Engineer: The target is a protein of the Activator of Hsp90 ATPase 1 family, or possibly one domain of it, and the binder is a nanobody.

Target sequence: MNVTSEAKAADLGREIVLVRDIDAPRDVVFSLWTEPKHLLHWWGPHNCSAPSVSVDLREGGAWRHCILGPDGKEYWSRGTYLEISPPERLVFTFAWENEDGKPGHEMHVTIELEERGEGTHLLFRKRELPSDVEFKLQSGGWAEALEKVVAYAEAQAKGRNR

Starting nanobody: EVQLQESGGGLVQAGGSLRLSCAASGSISSNNYMGWYRQAPGKQREVVAVITNSGIALYVDSVKGRFTISRDNAKNTVYLQMNSLKPEDTAVYYCNVGFLFIFQGQEWGKGTLVTVSS

Where do they meet?

Analyst: On the target, the site spans a helical stretch from D132 to E144, strand residues including K73, Y75 and W96, and loop residues such as P45, P70 and E99. The binder's CDR3 supplies most contacts, helped by its other loops and framework. Numbering is sequential along each chain, not an antibody scheme. All structures and effects here are computed rather than measured, resting on how a model rates the predicted interface.

Engineer: The starting design is our baseline. Its CDR3 residue F101 lies against the target's P45, G140, G141 and E144. What does F101G do?

Analyst: Predicted binding is essentially unchanged, so the baseline stays. The ring's contacts go, and the binder's F99 and F103 lose some packing, but G101 forms a backbone-to-backbone hydrogen bond with target L137. That may offset the losses.

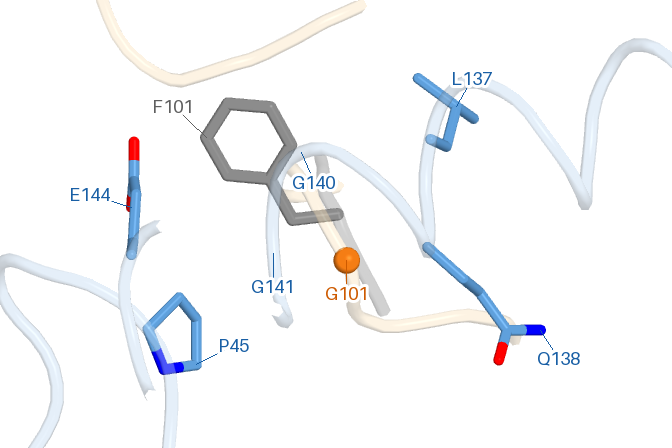
F101G near target P45, L137, G140, G141 and E144, with the old side chain gray, the new residue orange and target residues blue. Here and below, any dashes link polar atoms that lie close in one sampled model; a bond that most other predictions lack is treated as absent in the text.

Engineer: Also in CDR3, F103 touches the target's V133, E134 and L137. What about F103Y?

Analyst: It is predicted to weaken binding. The tyrosine keeps target E134 and reaches W96, but leaves V133 and L137. Its hydroxyl probably suits that greasy patch poorly.

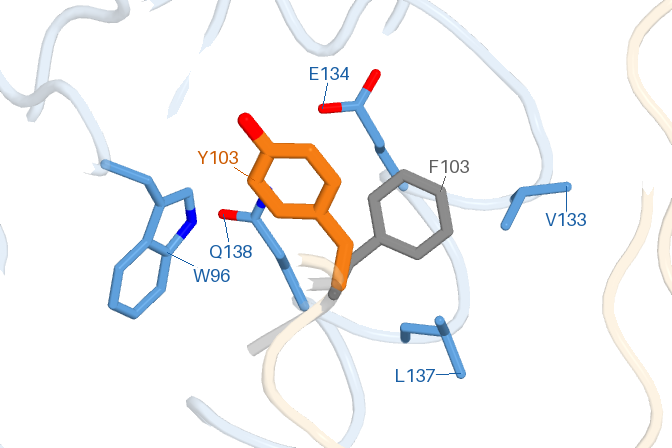
F103Y with target W96, V133, E134 and L137.

Engineer: And F103Y+E107I? Besides that ring, it changes CDR3's E107, which forms a salt bridge with target K73.

Analyst: That candidate is a far poorer predicted binder. It has no reliable placement, so its contacts cannot be read. The drop exceeds that of F103Y alone, suggesting that giving up the salt bridge adds to the cost.

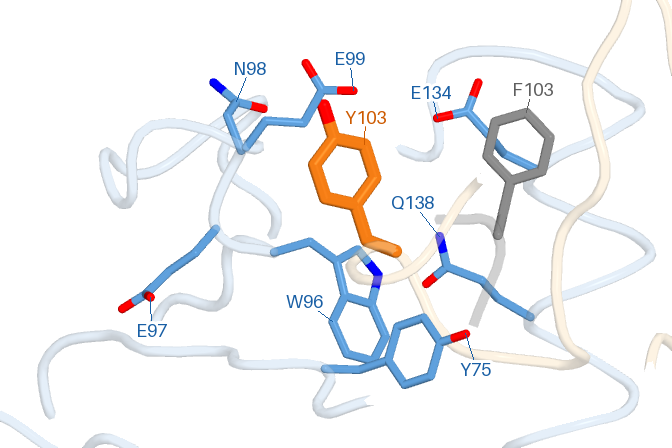
F103Y, with the variant overlaid on the earlier pose, near target Y75, W96 and E134.

Engineer: Take F101G+Q106K, which removes the ring at 101 and replaces a CDR3 glutamine resting on target K73 and Y75.

Analyst: Predicted binding is improved, and this becomes the baseline. K106 keeps both contacts and hydrogen bonds to the backbone of target E74, while its own backbone bonds to Y75. G101 again bonds to target L137, and binder L100 gains G140 and E144. Since F101G alone is neutral, the lysine's anchoring to the strand probably supplies the gain, at least alongside G101.

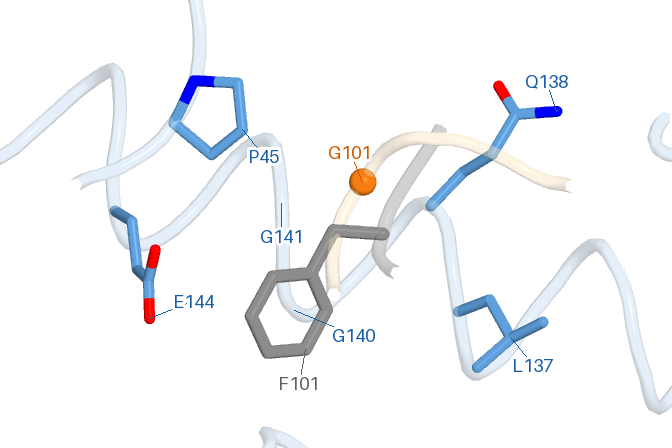
F101G with target P45, L137, G140, G141 and E144.

Engineer: So CDR3's L100 now meets target G140 and E144, and G101 bonds to L137. How does L100G+G101M fare?

Analyst: It is predicted to bind worse. G100 has no stable contact, and M101 only grazes target L137, Q138, G141 and E144, without the backbone bond. Moving the bulk one position along seems to loosen the hold on the helix, though the swaps cannot be separated.

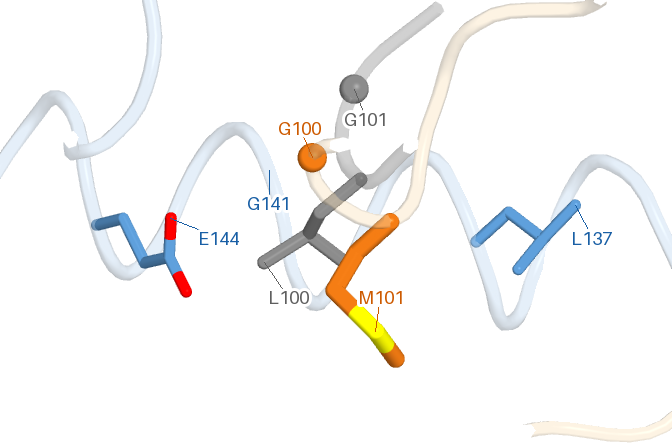
L100G+G101M, with the old binder overlaid on the new pose, near target L137, G141 and E144.

Engineer: G105 in CDR3 only brushes target Y75. What happens with G105T?

Analyst: Predicted binding stays about level, and the swap is not kept. Threonine makes slight contact with target E99. Binder Q104 gains a hydrogen bond to the backbone of target E97, while framework R45 loses its salt bridge to target E99. These changes may cancel.

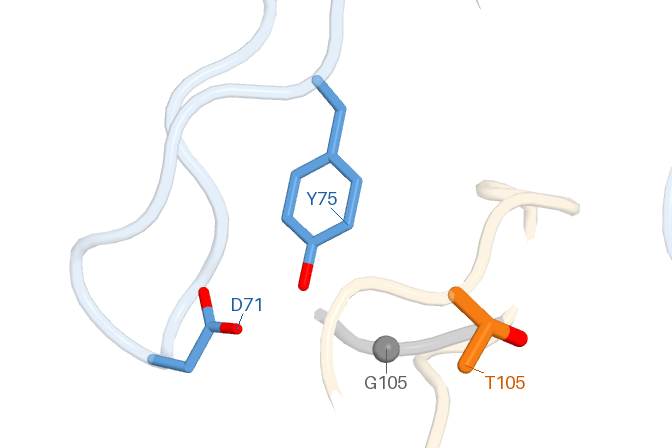
G105T with target D71 and Y75.

Engineer: Its neighbor Q104 also only skims target Y75 in this baseline. What about Q104D?

Analyst: It is predicted to weaken binding greatly. Aspartate skims Y75 too, and binder K106 loses its bond to the backbone of target E74. The contacts hardly explain so large a drop, though an extra negative charge may be unwelcome near the target's acidic E97 and E99.

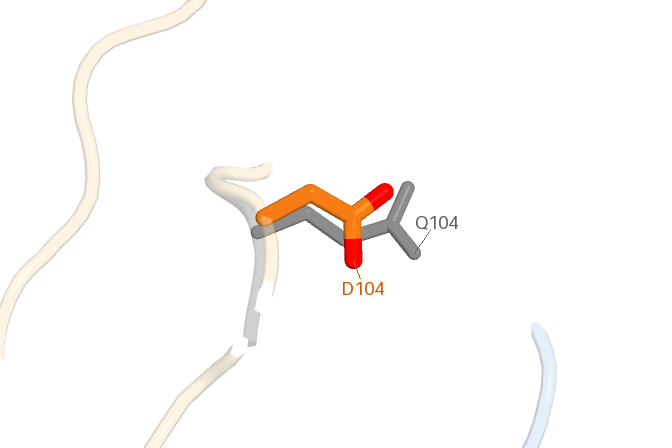
Q104D, with no target residue near enough to be drawn.

Engineer: In CDR3, F99 covers target P70 and D71, while L100 meets G140 and E144. What does F99G+L100F do?

Analyst: Predicted binding is reduced. G99 holds no lasting contact, F100 only brushes target P45, and the binder's S29 comes off P70. The relocated ring apparently replaces neither original contact patch, but neither swap can be blamed alone.

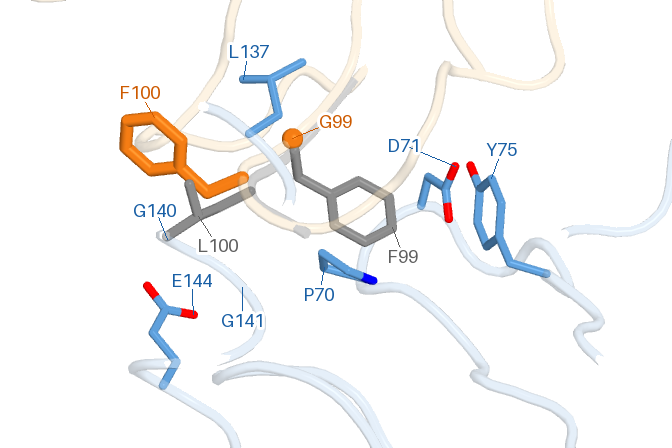
F99G+L100F with target P70, D71, L137, G140 and E144.

Engineer: Back at G105, with its light touch on target Y75, what about G105D?

Analyst: This is a poorer predicted binder. The pose shifts, with D105 meeting target N98 and bonding backbone to backbone with target E99. Binder R45 loses its salt bridge, and K106 leaves target K73. The new contacts seem not to repay the rearrangement.

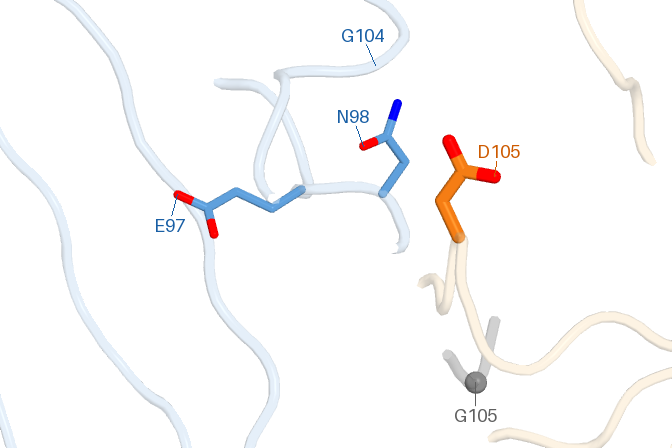
G105D, with the old binder overlaid on the new pose, near target E97, N98 and G104.

Engineer: What about F99Y, changing the ring that lies on target P70 and D71?

Analyst: It is predicted to strengthen binding and joins the baseline. Y99 touches the same two residues, so the contacts leave the gain unexplained. Plausibly, the ring preserves packing against proline while the hydroxyl suits the polar surroundings of D71.

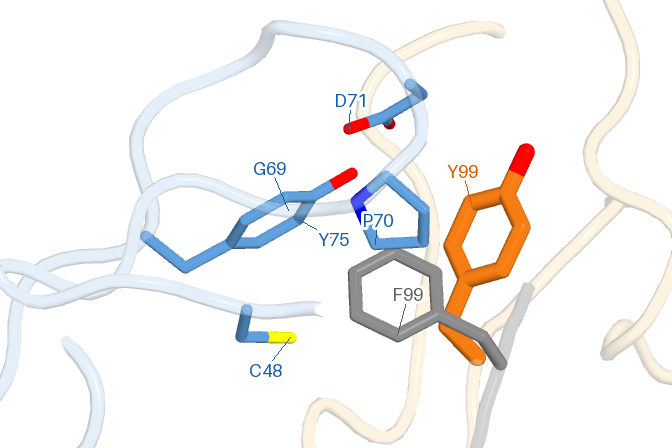
F99Y with target C48, G69, P70, D71 and Y75.

Engineer: N53 in CDR2 has no persistent contact with the target. Does N53S matter?

Analyst: Predicted binding is much the same, so asparagine stays. Serine makes no persistent contact either, as expected for an exchange of small polar residues outside the interface.

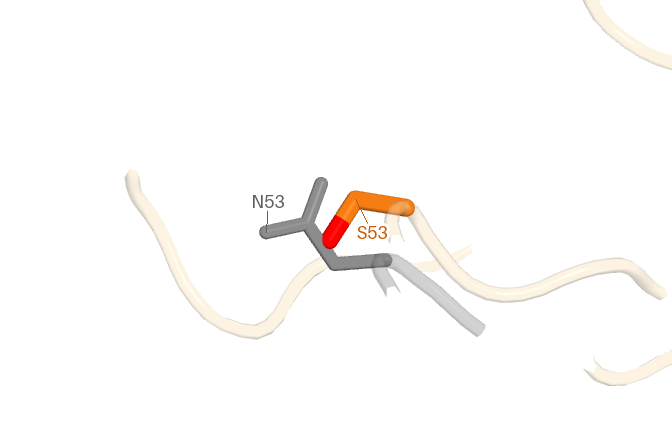
N53S, with no target residue within drawing distance.

Engineer: V50 in CDR2 sits against target V133 and L137, and G101 has its backbone bond to L137. What about V50L+G101A?

Analyst: The pair is predicted to bind far worse. L50 keeps both contacts and A101 touches target L137, but the backbone bond disappears, and binder L100 loses L137, G140 and E144. Added bulk may push CDR3 off the helix, though either swap could be responsible.

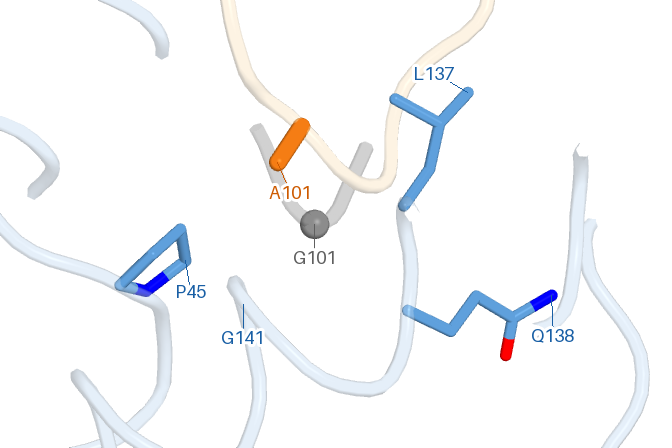
G101A with target P45, L137, Q138 and G141.

Engineer: What does E107R do to the binder, given that glutamate's salt bridge with target K73?

Analyst: Predicted binding is sharply reduced. The bridge is gone, arginine only grazes target E99, and binder K106 loses its bond to the backbone of E74. Together with the earlier pair containing E107I, this suggests that target K73 needs an acidic partner here.

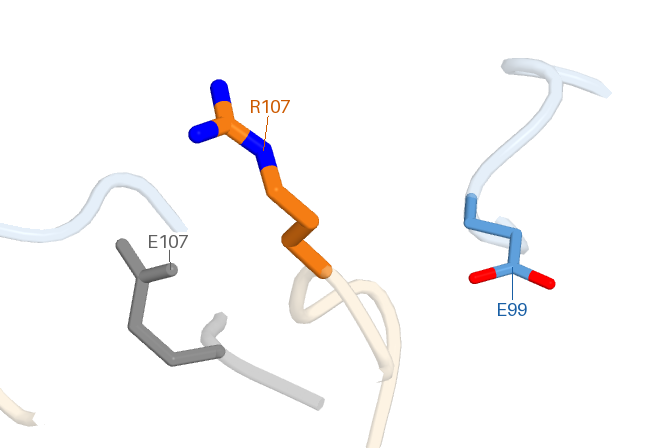
E107R, with the old binder overlaid on the new pose, near target E99.

Engineer: The baseline's Y99 rests on target P70 and D71. How about Y99E?

Analyst: It is a poorer predicted binder. Glutamate reaches both residues but brings its negative charge close to target D71, and the binder's Y33 and L100 lose contact with L137. Repulsion and the missing ring are both plausible causes.

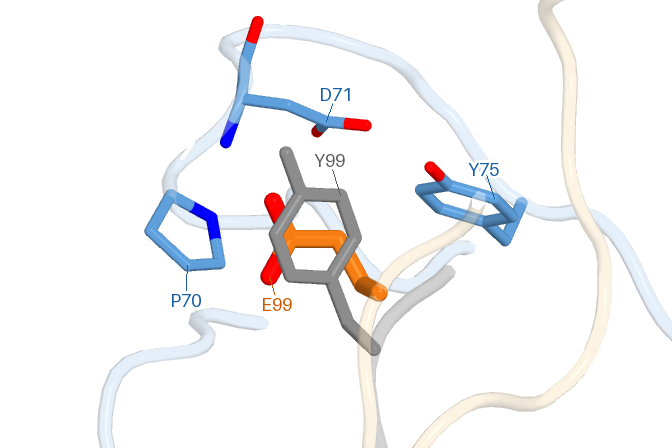
Y99E with target P70, D71 and Y75.

Engineer: And G105A, at the glycine that skims target Y75?

Analyst: That is predicted to weaken binding. Alanine also just skims Y75, while binder L100 loses target E144 and I102 gains C48. The contacts give no clear explanation, and since threonine is tolerated here, size alone cannot be the reason.

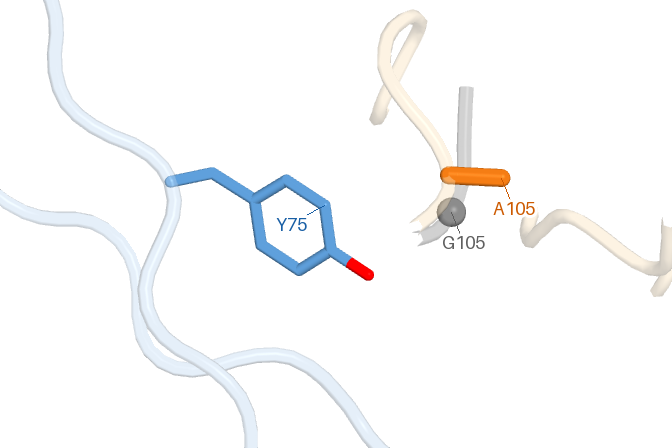
G105A beside target Y75.

Engineer: What about V50Q by itself, at the CDR2 valine touching target V133 and L137?

Analyst: It is predicted to bind much worse. Glutamine keeps both contacts, but binder L100 loses target L137. A polar amide probably sits badly on this hydrophobic patch. Its length may matter too, since the pair containing V50L also displaces L100.

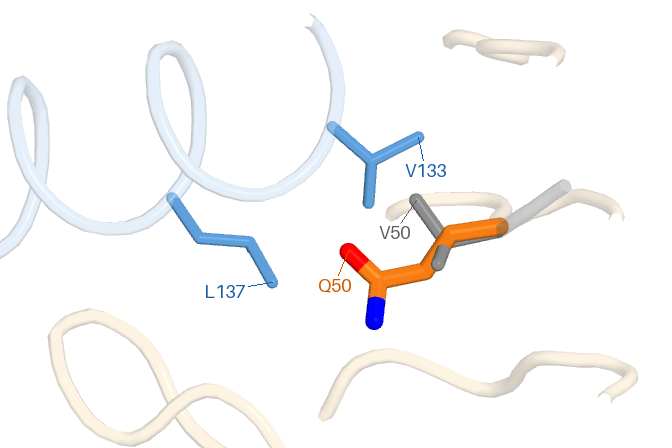
V50Q with target V133 and L137.

Engineer: I102 in CDR3 now leans on target Y75. What does I102L do?

Analyst: Predicted binding is improved, and it becomes the baseline. L102 keeps target Y75 and adds P45, C48 and I67, while binder F103 trades E134 for W96. Leucine branches farther from the backbone, which probably helps it fill this hydrophobic pocket. That seems to outweigh losing G101's backbone bond and L100's contact with target E144.

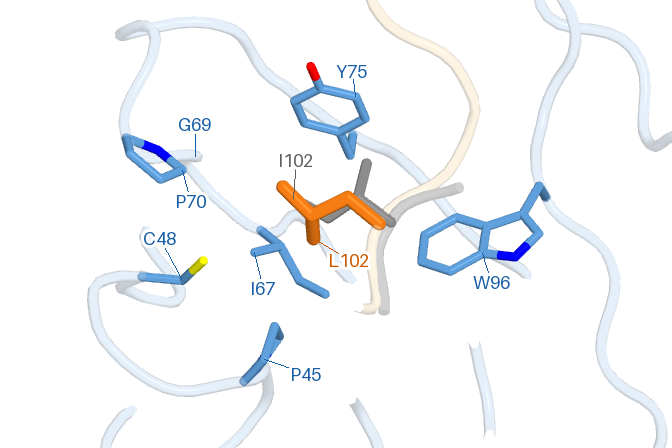
I102L with target P45, C48, I67, Y75 and W96.

Engineer: Which design is best overall?

Analyst: The one carrying F99Y+F101G+I102L+Q106K. It is a far better predicted binder than the start, with a confidently modelled interface.

Final nanobody: EVQLQESGGGLVQAGGSLRLSCAASGSISSNNYMGWYRQAPGKQREVVAVITNSGIALYVDSVKGRFTISRDNAKNTVYLQMNSLKPEDTAVYYCNVGYLGLFQGKEWGKGTLVTVSS

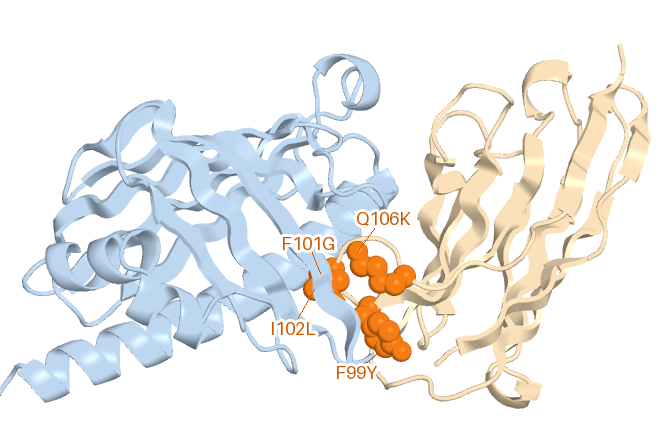
The final complex, with the target pale blue, the binder pale orange and side chains that differ from the start as orange spheres.

Engineer: So what does this target want from a binder?

Analyst: The predictions favor hydrophobic packing bordered by matched charges. In CDR3, they favor tyrosine at 99 against target P70 and D71, leucine at 102 among target P45, C48, I67 and Y75, and phenylalanine at 103 beside target W96. Along the target's strand, they favor lysine at binder position 106, bonding to the backbone of E74, and glutamate at 107, paired with K73.

On the target's helix, V133 and L137 appear to suit a compact hydrophobic residue at binder position 50, with Y33, L58 and L100 also covering L137. Glycine works at binder position 101, although its backbone bond seems dispensable. The framework's R45 and K64 form salt bridges with target E99 and D132, but no swap tests them.

The predictions argue against acidic residues at binder positions 99, 104 and 105, alanine at 105, tyrosine at 103, glutamine at 50, and giving up the negative charge at 107. Both paired swaps that remove the binder's L100 also lower predicted binding, so that leucine looks worth keeping.